Mutating a minibinder against a JAB domain-containing protein

The target was a JAB domain-containing protein from Peptostreptococcaceae.

Target sequence: MENKVQEKRVNVVSLKVVKESSVLYETRKISNLYDVYRLVKNFLIDSEREKFVVACLDTKNQPVSIEVVSVGTVNSAIVHPREVFKTVVITNASKIICFHNHASGSVAISEEDESMTERLIKSGEVLKIQLVDHIIVGDNDKYFSFKENNKI

Starting binder sequence: DDREFRKQMAEMIEDIAEDMTKEQKKKFLKRLKKFEKEYYEENEEKKVEIAKEFIKIMEKSLQ

Predicted starting complex, target first:
Amino acid sequence: MENKVQEKRVNVVSLKVVKESSVLYETRKISNLYDVYRLVKNFLIDSEREKFVVACLDTKNQPVSIEVVSVGTVNSAIVHPREVFKTVVITNASKIICFHNHASGSVAISEEDESMTERLIKSGEVLKIQLVDHIIVGDNDKYFSFKENNKI
Amino acid sequence: DDREFRKQMAEMIEDIAEDMTKEQKKKFLKRLKKFEKEYYEENEEKKVEIAKEFIKIMEKSLQ
């Protein structure tokens, strides 16, 4: 019996910022964290998968872009500062606000959530990109804000 | 502590640069040079050093 060498092609790819869609909003309505949450929550209400979303803000706190950075099927999103800041630095944002959900629908934060948040804060400080808040989105319109709970 | 953080930041910038286009690298480099000047004017010596390190990484990536 002779073994044939099977070959497959692996794609060599790069990440590029591409506009996938847009959301219309009233600019005067973005004055607090809840206003930004309302803008992005529809990207997170499907709780069967964990998603990590970054909203980039300008100096006037208006959203410039919304990016789904990660989609996962486990209790934690695979989120690294590299994946967050890759897009942020090219959009010329000065502030970001991050959102994610847990597959369980719970808003209880984990040590991984806290560690990730701390890394994003420190990395952003050096890049002059402020992490304004990190919001965990849960079932039944529940949320946990790191800022409201004095964790930022 | 500070040394480990700076190493982690440099590795992050190297990773990000690998995925950037030349145009994106040039825009980011310009932004980093602006940050370096601002930090220098603010007497943020540590941040100036980090910004210079990022600038070197990006300049090397553009060669």
């Amino acid at each position: 019996m002779e073994n044939k060498v099977q070959e497959k092609r692996v794609n060599v790819v790069s990440l590029k910022v591409v506009k996938e869609s847009s959301v219309l909003y009233e600019t005067r309505k973005i004055s607090n964290l809840y206003d930004v949450y309302r803008l992005v929550k529809n990207f997170l209400i499907d709780s069967e998968r964990e998603k990590f979303v970054v909203a980039c803000l300008d100096t006037k706190n208006q959203p410039v872009s919304i990016e789904v950075v990660s989609v996962g099927t486990v209790n934690s999103a695979i989120v690294h500062p590299r994946e967050v800041f890759k897009t942020v630095v090219i959009t010329n944002a000065s502030k970001i606000i991050c959102f994610h959900n847990h597959a369980s629908g719970s808003v209880a934060i984990s040590e991984e959530d806290e560690s990730m948040t701390e890394r994003l804060i420190k990395s952003g400080e050096v890049l002059k990109i402020q992490l304004v808040d990190h919001i965990i989105v849960g079932d039944n319109d529940k949320y946990f804000s790191f800022k409201e709970n004095n964790k930022i | 502590d500070d040394r480990e953080f700076r190493k982690q930041m440099a590795e992050m910038i190297e990773d990000i640069a690998e995925d950037m286009t030349k145009e994106q690298k040039k825009k980011f480099l310009k932004r980093l040079k602006k940050f370096e000047k601002e930090y220098y004017e603010e007497n943020e010596e540590k941040k100036v050093e980090i910004a210079k390190e990022f600038i070197k990484i990006m300049e090397k990536s553009l060669q």

All structures and binding effects described here were predicted by computation rather than measured.

The first design carried R31I and E38D, both in the binder's second helix, and computed binding went down sharply. Arg31 had hydrogen-bonded to the backbone of target Val89 and Ala93, while Glu38 had formed a salt bridge with target Lys128. An isoleucine side chain cannot donate hydrogen bonds, and aspartate has less reach than glutamate, so either could have hurt. The mutant could not be placed reliably on the target, and the starting design was kept.

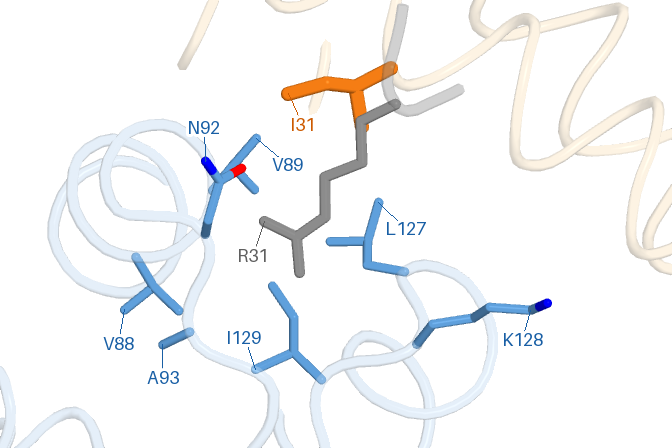
R31I near target Val89, Asn92 and Ala93, with the old side chain in gray, the new one in orange and target residues in blue. Dashes in these pictures mark polar contacts in a single prediction; the text counts only contacts that most of the models share.

Q24A, Y39A and I50L together sent computed binding far down. On the binder's second helix, Gln24 had rested on target Ile90, and Tyr39 had hydrogen-bonded to the backbone of target Glu125 and Val126. Ile50, on the third helix, had touched target Val126. With no trustworthy model of the new complex, the loss could not be assigned to any one mutation, and all were dropped.

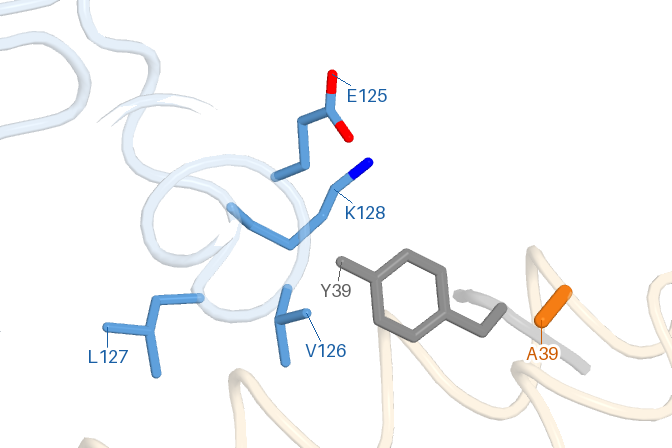
Y39A beside target Glu125, Val126, Leu127 and Lys128.

With D15N and R31Y, computed binding again fell far below that of the start. Asp15, in the binder's first helix, had lain against target Arg82, and asparagine removed its charge. Tyrosine replaced the flexible hydrogen-bond donor at position 31 with a stiff ring. The binding mode was uncertain, but a second large loss involving binder Arg31 suggested that it mattered. Neither mutation was kept.

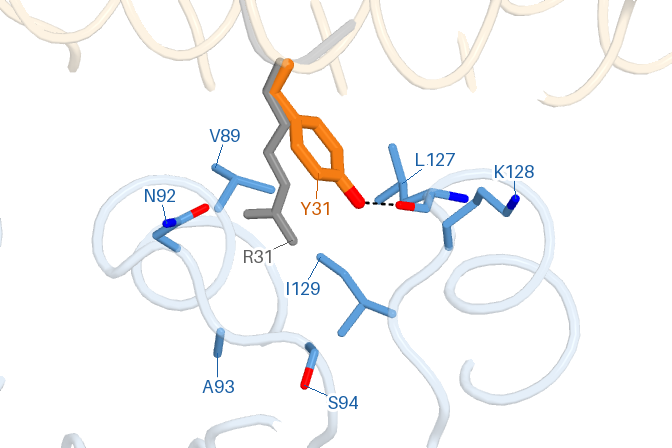
R31Y with target Val89, Asn92, Ala93 and Ser94.

The next design paired D15G with M20L, and computed binding went up. Binder Gly15 kept only a glancing contact with target Arg82. In the loop after the first helix, Met20 had merely grazed target Val89 and Ile90, whereas leucine packed against Ile90. Binder Lys27 also gained a hydrogen bond to that residue's backbone. A snugger hydrophobic fit may explain the gain, although the mutations were not separated. This became the best design so far.

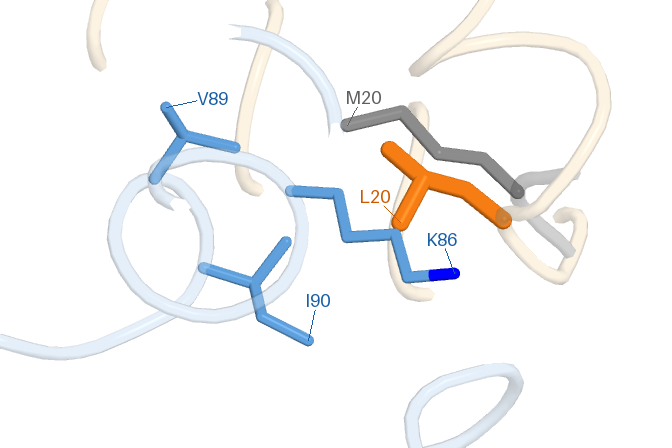
M20L next to target Lys86, Val89 and Ile90.

Adding R3K, K27R and A51V raised computed binding further. In the binder's second helix, Lys27 had bonded to the backbone of target Ile90; arginine reached the backbone of both Val89 and Ile90 and lay against Asn92. Its guanidinium group plausibly suited the carbonyls exposed at the end of that target helix. Binder Arg31 also gained a hydrogen bond to target Asn92. Position 3 made no lasting contact and Val51 only brushed target Val126, so K27R seemed the likeliest contributor. All three were carried forward.

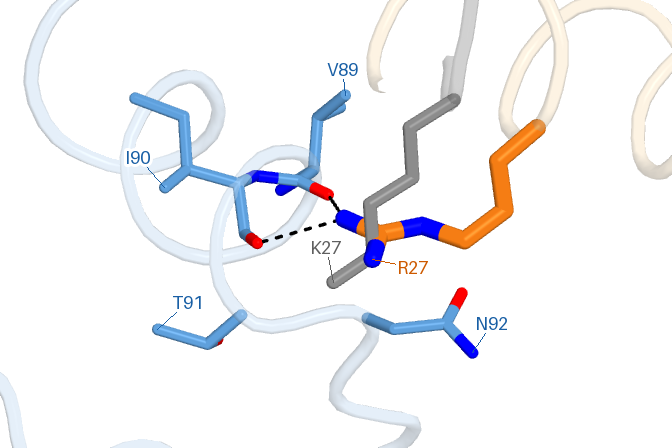
K27R alongside target Val89, Ile90, Thr91 and Asn92.

F35I and F54L came next, and computed binding went up again. On the second helix, Ile35 covered target Leu127 and Lys128 as phenylalanine had. On the third, Leu54 largely gave up the packing of Phe54 against target Val126 and Leu127, while binder Met9 newly reached Leu127. Smaller side chains may have let the helices settle differently, but the contacts did not clearly explain the gain. This became the best design so far.

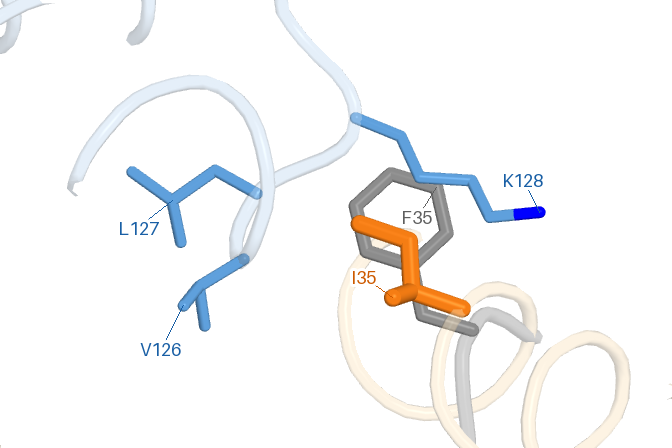
F35I against target Val126, Leu127 and Lys128.

I13W with Q24F left computed binding about the same. In the first helix, tryptophan packed against target Val89 and Leu127, where Ile13 had only skimmed Leu127. Binder Phe24 sat on target Ile90, as glutamine had. The added aromatic surface brought no evident benefit, and neither mutation was retained.

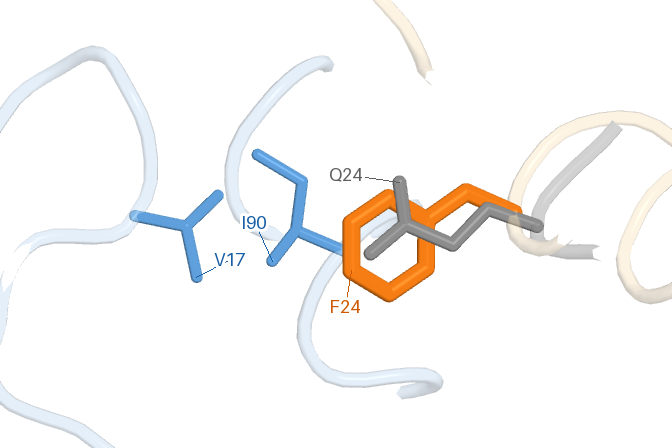
Q24F with target Val17 and Ile90.

A design with F5Y, I13V and Q24R showed no real change in computed binding. In the first helix, Phe5 had packed against target Lys122 and Val126; tyrosine stayed on Lys122 and bonded to its backbone, but let go of Val126. Binder Val13 lost a faint contact with target Leu127, and Arg24 still lay on target Ile90. Binder Arg27 lost its bond to target Val89, so gains and losses may have cancelled. The design was set aside.

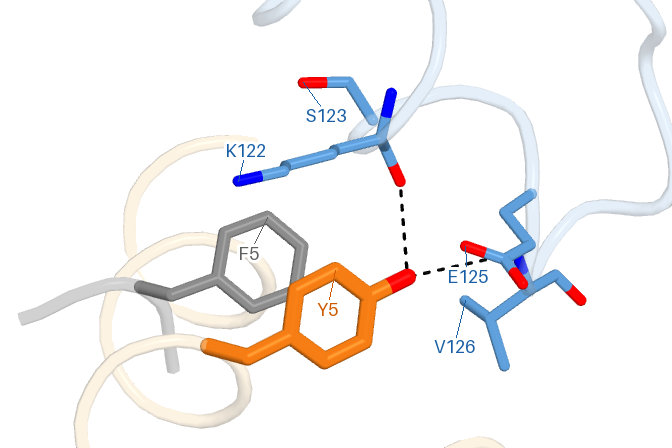
F5Y near target Lys122, Ser123, Glu125 and Val126.

After E11R and D19E, both in the first helix, computed binding held level. Position 11 had no stable contact with either charge, and Glu19 preserved the salt bridge that aspartate made with target Lys86. The flexible lysine apparently accommodated either length of acid. The best design so far was unchanged.

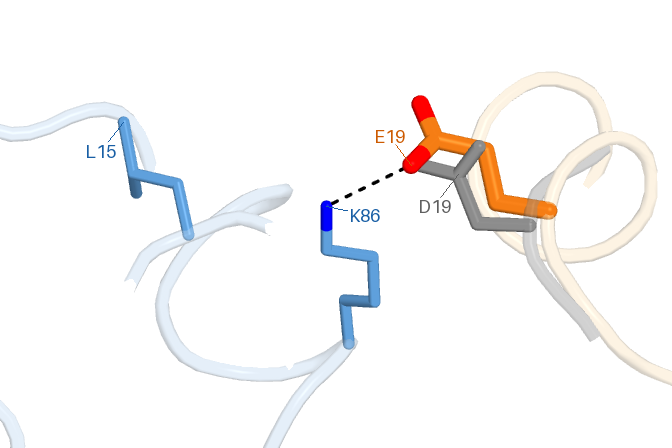
D19E beside target Leu15 and Lys86.

Combining D19A with N43G made little difference to computed binding. Binder Ala19 still touched target Lys86 but could not form the salt bridge, and position 43, in a loop, had no persistent contact before or after. The ion pair therefore seemed to contribute little, as often happens where water competes for the charges. These mutations were not adopted.

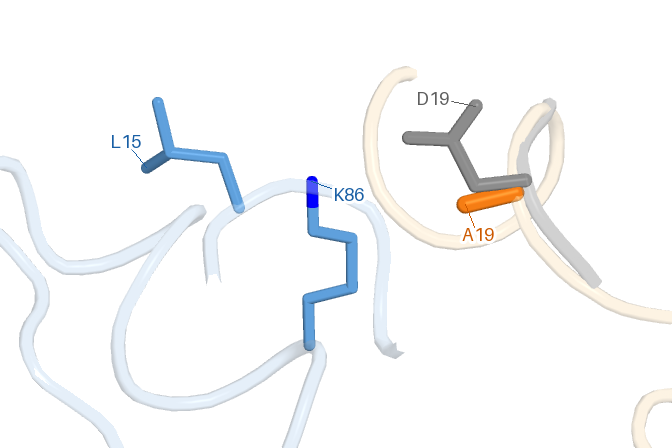
D19A with target Leu15 and Lys86.

D19Q and E42D likewise left computed binding roughly where it was. Binder Gln19 replaced the salt bridge to target Lys86 with a hydrogen bond. At the end of the second helix, shortening Glu42 to aspartate broke its salt bridge with target Lys128. Neither ion pair appeared essential, but the design was not taken forward.

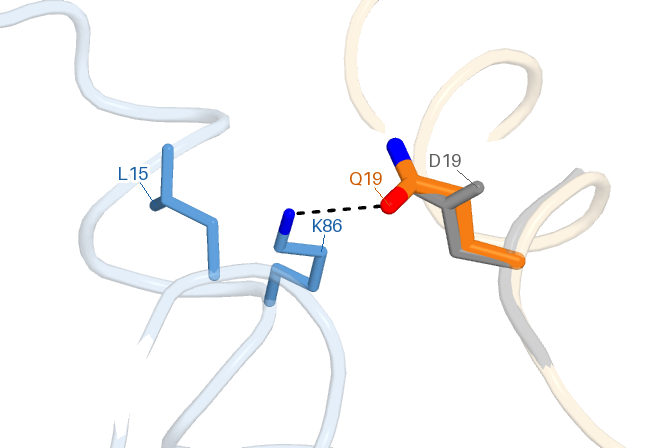
D19Q near target Leu15 and Lys86.

When L32H was combined with E42D, computed binding went down. Asp42 again lost contact with target Lys128, but that had just been tolerated, which pointed toward L32H. Both leucine and histidine at this second-helix position only grazed target Leu127. However, neighboring binder Arg31 traded its bonds to target Asn92 and Ala93 for the backbone of Leu127 and Lys128, and binder Gln24 came off target Ile90. A polar ring may have disturbed the local packing. The design was discarded.

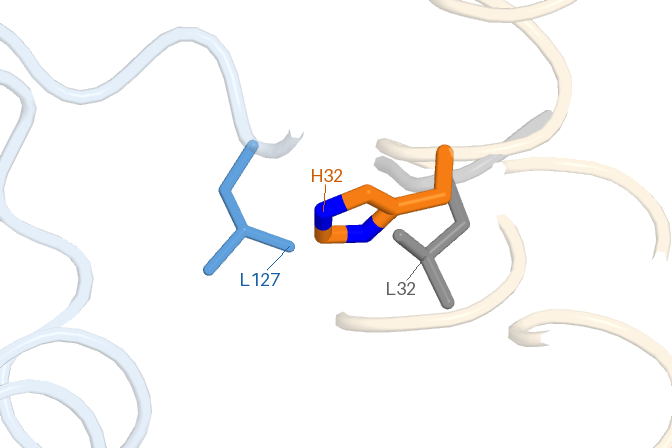
L32H next to target Leu127.

With E23K and Y39A in the second helix, computed binding was essentially unchanged. Position 23 had no regular partner on the target. Removing Tyr39 cost a backbone hydrogen bond to target Glu125 and packing against Val126 and Lys128, and binder Glu42 lost its salt bridge. Binder Lys47, however, took up contacts with the same Glu125 backbone and with Val126, which may have compensated. The best design so far stood.

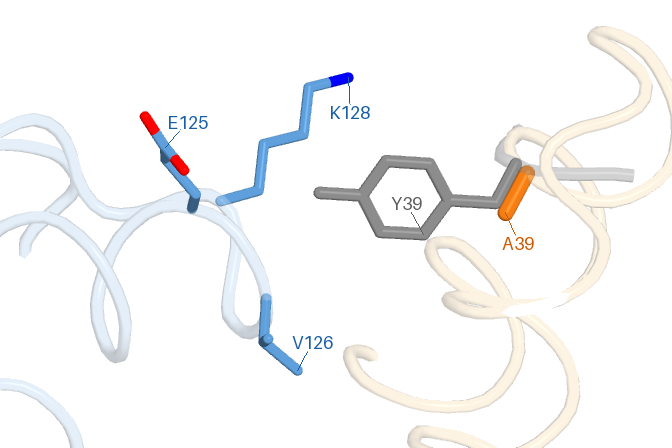
Y39A with target Glu125, Val126 and Lys128.

M12L, R27F and E42A together moved computed binding neither clearly up nor down. In the first helix, Leu12 kept methionine's contacts with target Pro81, Arg82 and Phe85 but not Ser123. Binder Phe27 exchanged arginine's backbone hydrogen bonds for packing on target Val89, Ile90 and Thr91, and Ala42 gave up the salt bridge to target Lys128. Nonpolar contact could apparently stand in for hydrogen bonding at position 27. None of the three was kept.

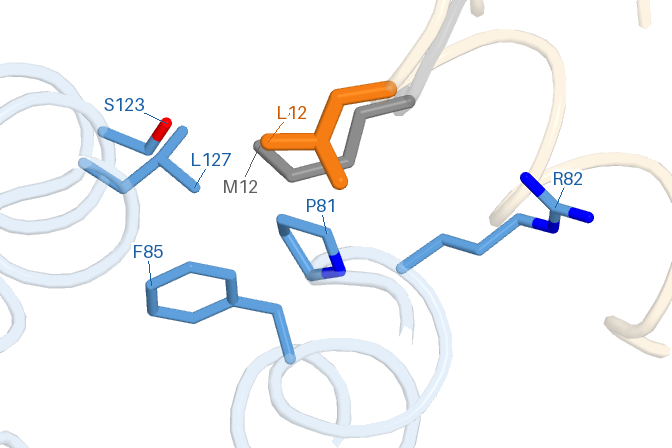
M12L among target Pro81, Arg82, Phe85, Ser123 and Leu127.

For M12I, Q24I and I50W, computed binding was about equal to that of the best design so far. Binder Ile12 held target Pro81 and Arg82 but no longer reached Phe85 or Ser123, while its neighbor Ile13 gained packing on target Leu127. Ile24 and Trp50 kept their predecessors' contacts with target Ile90 and Val126, respectively. These sites seemed tolerant of different shapes, and the mutations were left behind.

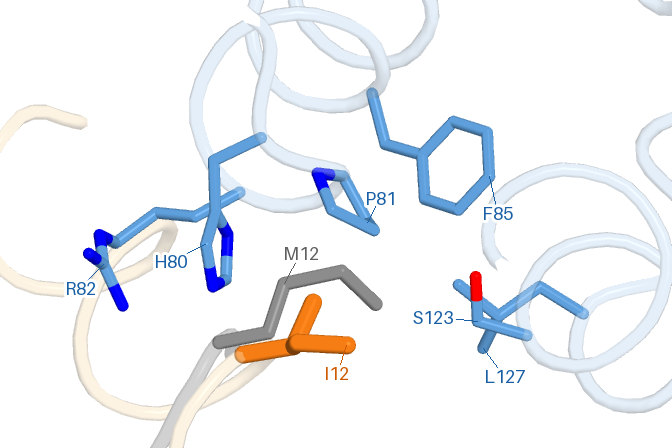
M12I near target Pro81, Arg82, Phe85 and Ser123.

F28E, R31E and E42R, all on the second helix, brought computed binding down. Glu28 still touched target Val89, but put a charge against a hydrophobic side chain. Glu31 lost arginine's hydrogen bonds to target Asn92 and the Ala93 backbone. Arg42 placed a positive charge near target Lys128, where there had been a salt bridge. Each was a plausible cause, and all were rejected.

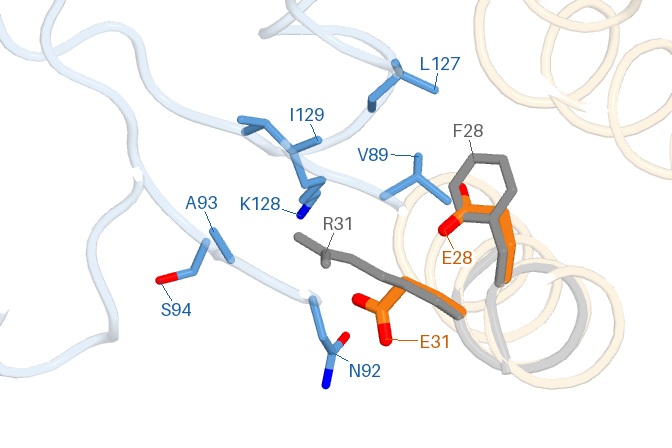
R31E and F28E with target Val89, Asn92, Ala93 and Leu127.

The combination of D19E, Y39A and K46F produced no appreciable shift in computed binding. Glu19 maintained the salt bridge with target Lys86, and position 46, in the third helix, made no lasting contact. As before, losing Tyr39 came with loss of the binder's Glu42 salt bridge, while binder Lys47 engaged target Glu125 and Val126, supporting the idea of compensation. This design was not retained.

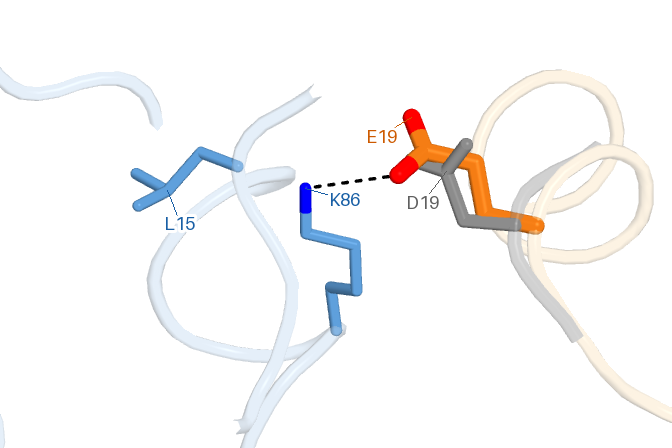
D19E alongside target Leu15 and Lys86.

Pairing F5Y with L32F kept computed binding about level. Tyr5 again bonded to the backbone of target Lys122 while losing Val126, and Phe32 packed against target Val89 and Leu127. Elsewhere, binder Met12 slipped off target Phe85, and binder Leu20 and Arg27 lost contacts with target Val89. Position 32 seemed to accept a nonpolar ring more readily than histidine, but the best design so far stayed in place.

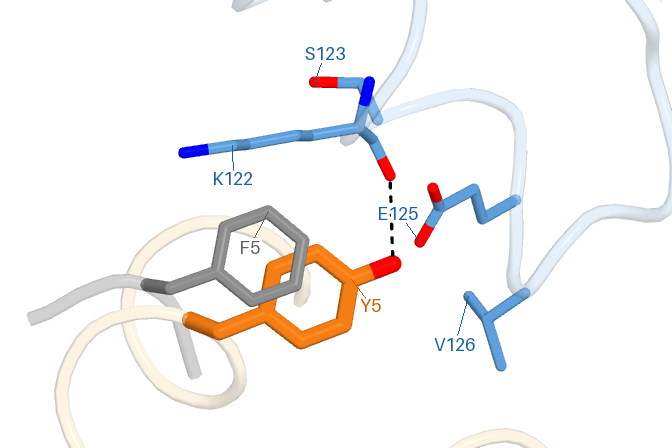
F5Y beside target Lys122, Ser123, Glu125 and Val126.

With D19E and E53D, computed binding stayed much the same. Binder Glu19 paired with target Lys86, though it also came near the like charge of target Glu83. Position 53, in the third helix, had no steady partner as either acid. These conservative changes were not carried forward.

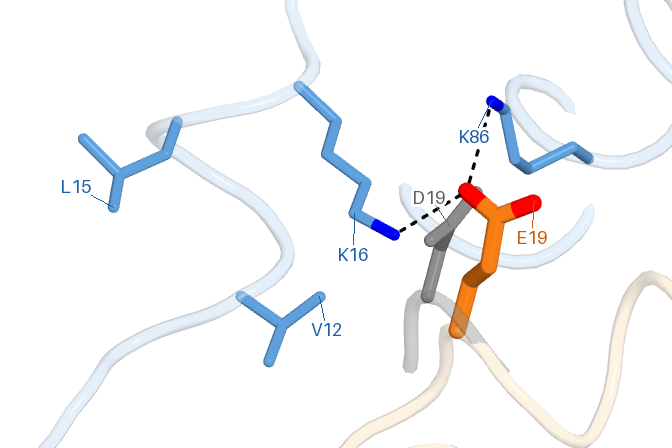
D19E with target Val12, Leu15, Lys16 and Lys86.

The best design overall was the sixth, carrying R3K, D15G, M20L, K27R, F35I, A51V and F54L. Its computed binding was far above that of the start, and its interface was modeled with confidence.

Final binder sequence: DDKEFRKQMAEMIEGIAEDLTKEQKKRFLKRLKKIEKEYYEENEEKKVEIVKELIKIMEKSLQ

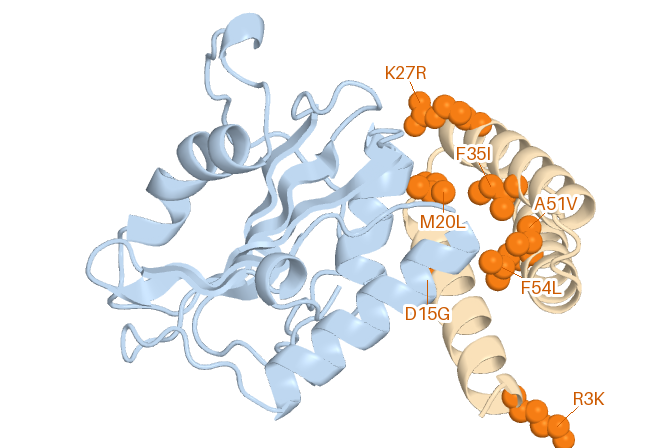
The whole final complex, with the target in pale blue, the binder in pale orange and side chains that differ from the start as orange spheres.

The predictions favored a binder that covered the target's hydrophobic helical surface at Phe85, Val89, Ile90, Val126 and Leu127. Binder Phe5, Met9, Met12, Ile16, Leu20, Phe28, Ile35 and Ile50 supplied that cover. Medium-sized aliphatic side chains at positions 20, 35 and 54 accompanied gains, although none was tested alone, whereas designs with larger aromatics at 13, 24, 32 or 50 offered no net advantage.

Where the target helix ended, from Val89 to Ala93, the predictions favored long hydrogen-bond donors, binder Arg27 and Arg31. Position 27 also accepted phenylalanine, but every design that replaced Arg31 lost computed binding, always alongside other mutations. The salt bridges from binder Asp19 and Glu42 appeared dispensable, as did Tyr39 when Lys47 could take over; Glu38 was changed only together with Arg31, so its importance remained open. The changes to avoid, on these predictions, were replacing Arg31, putting polar or charged side chains at binder positions 28 and 32, and possibly setting a positive charge beside target Lys128.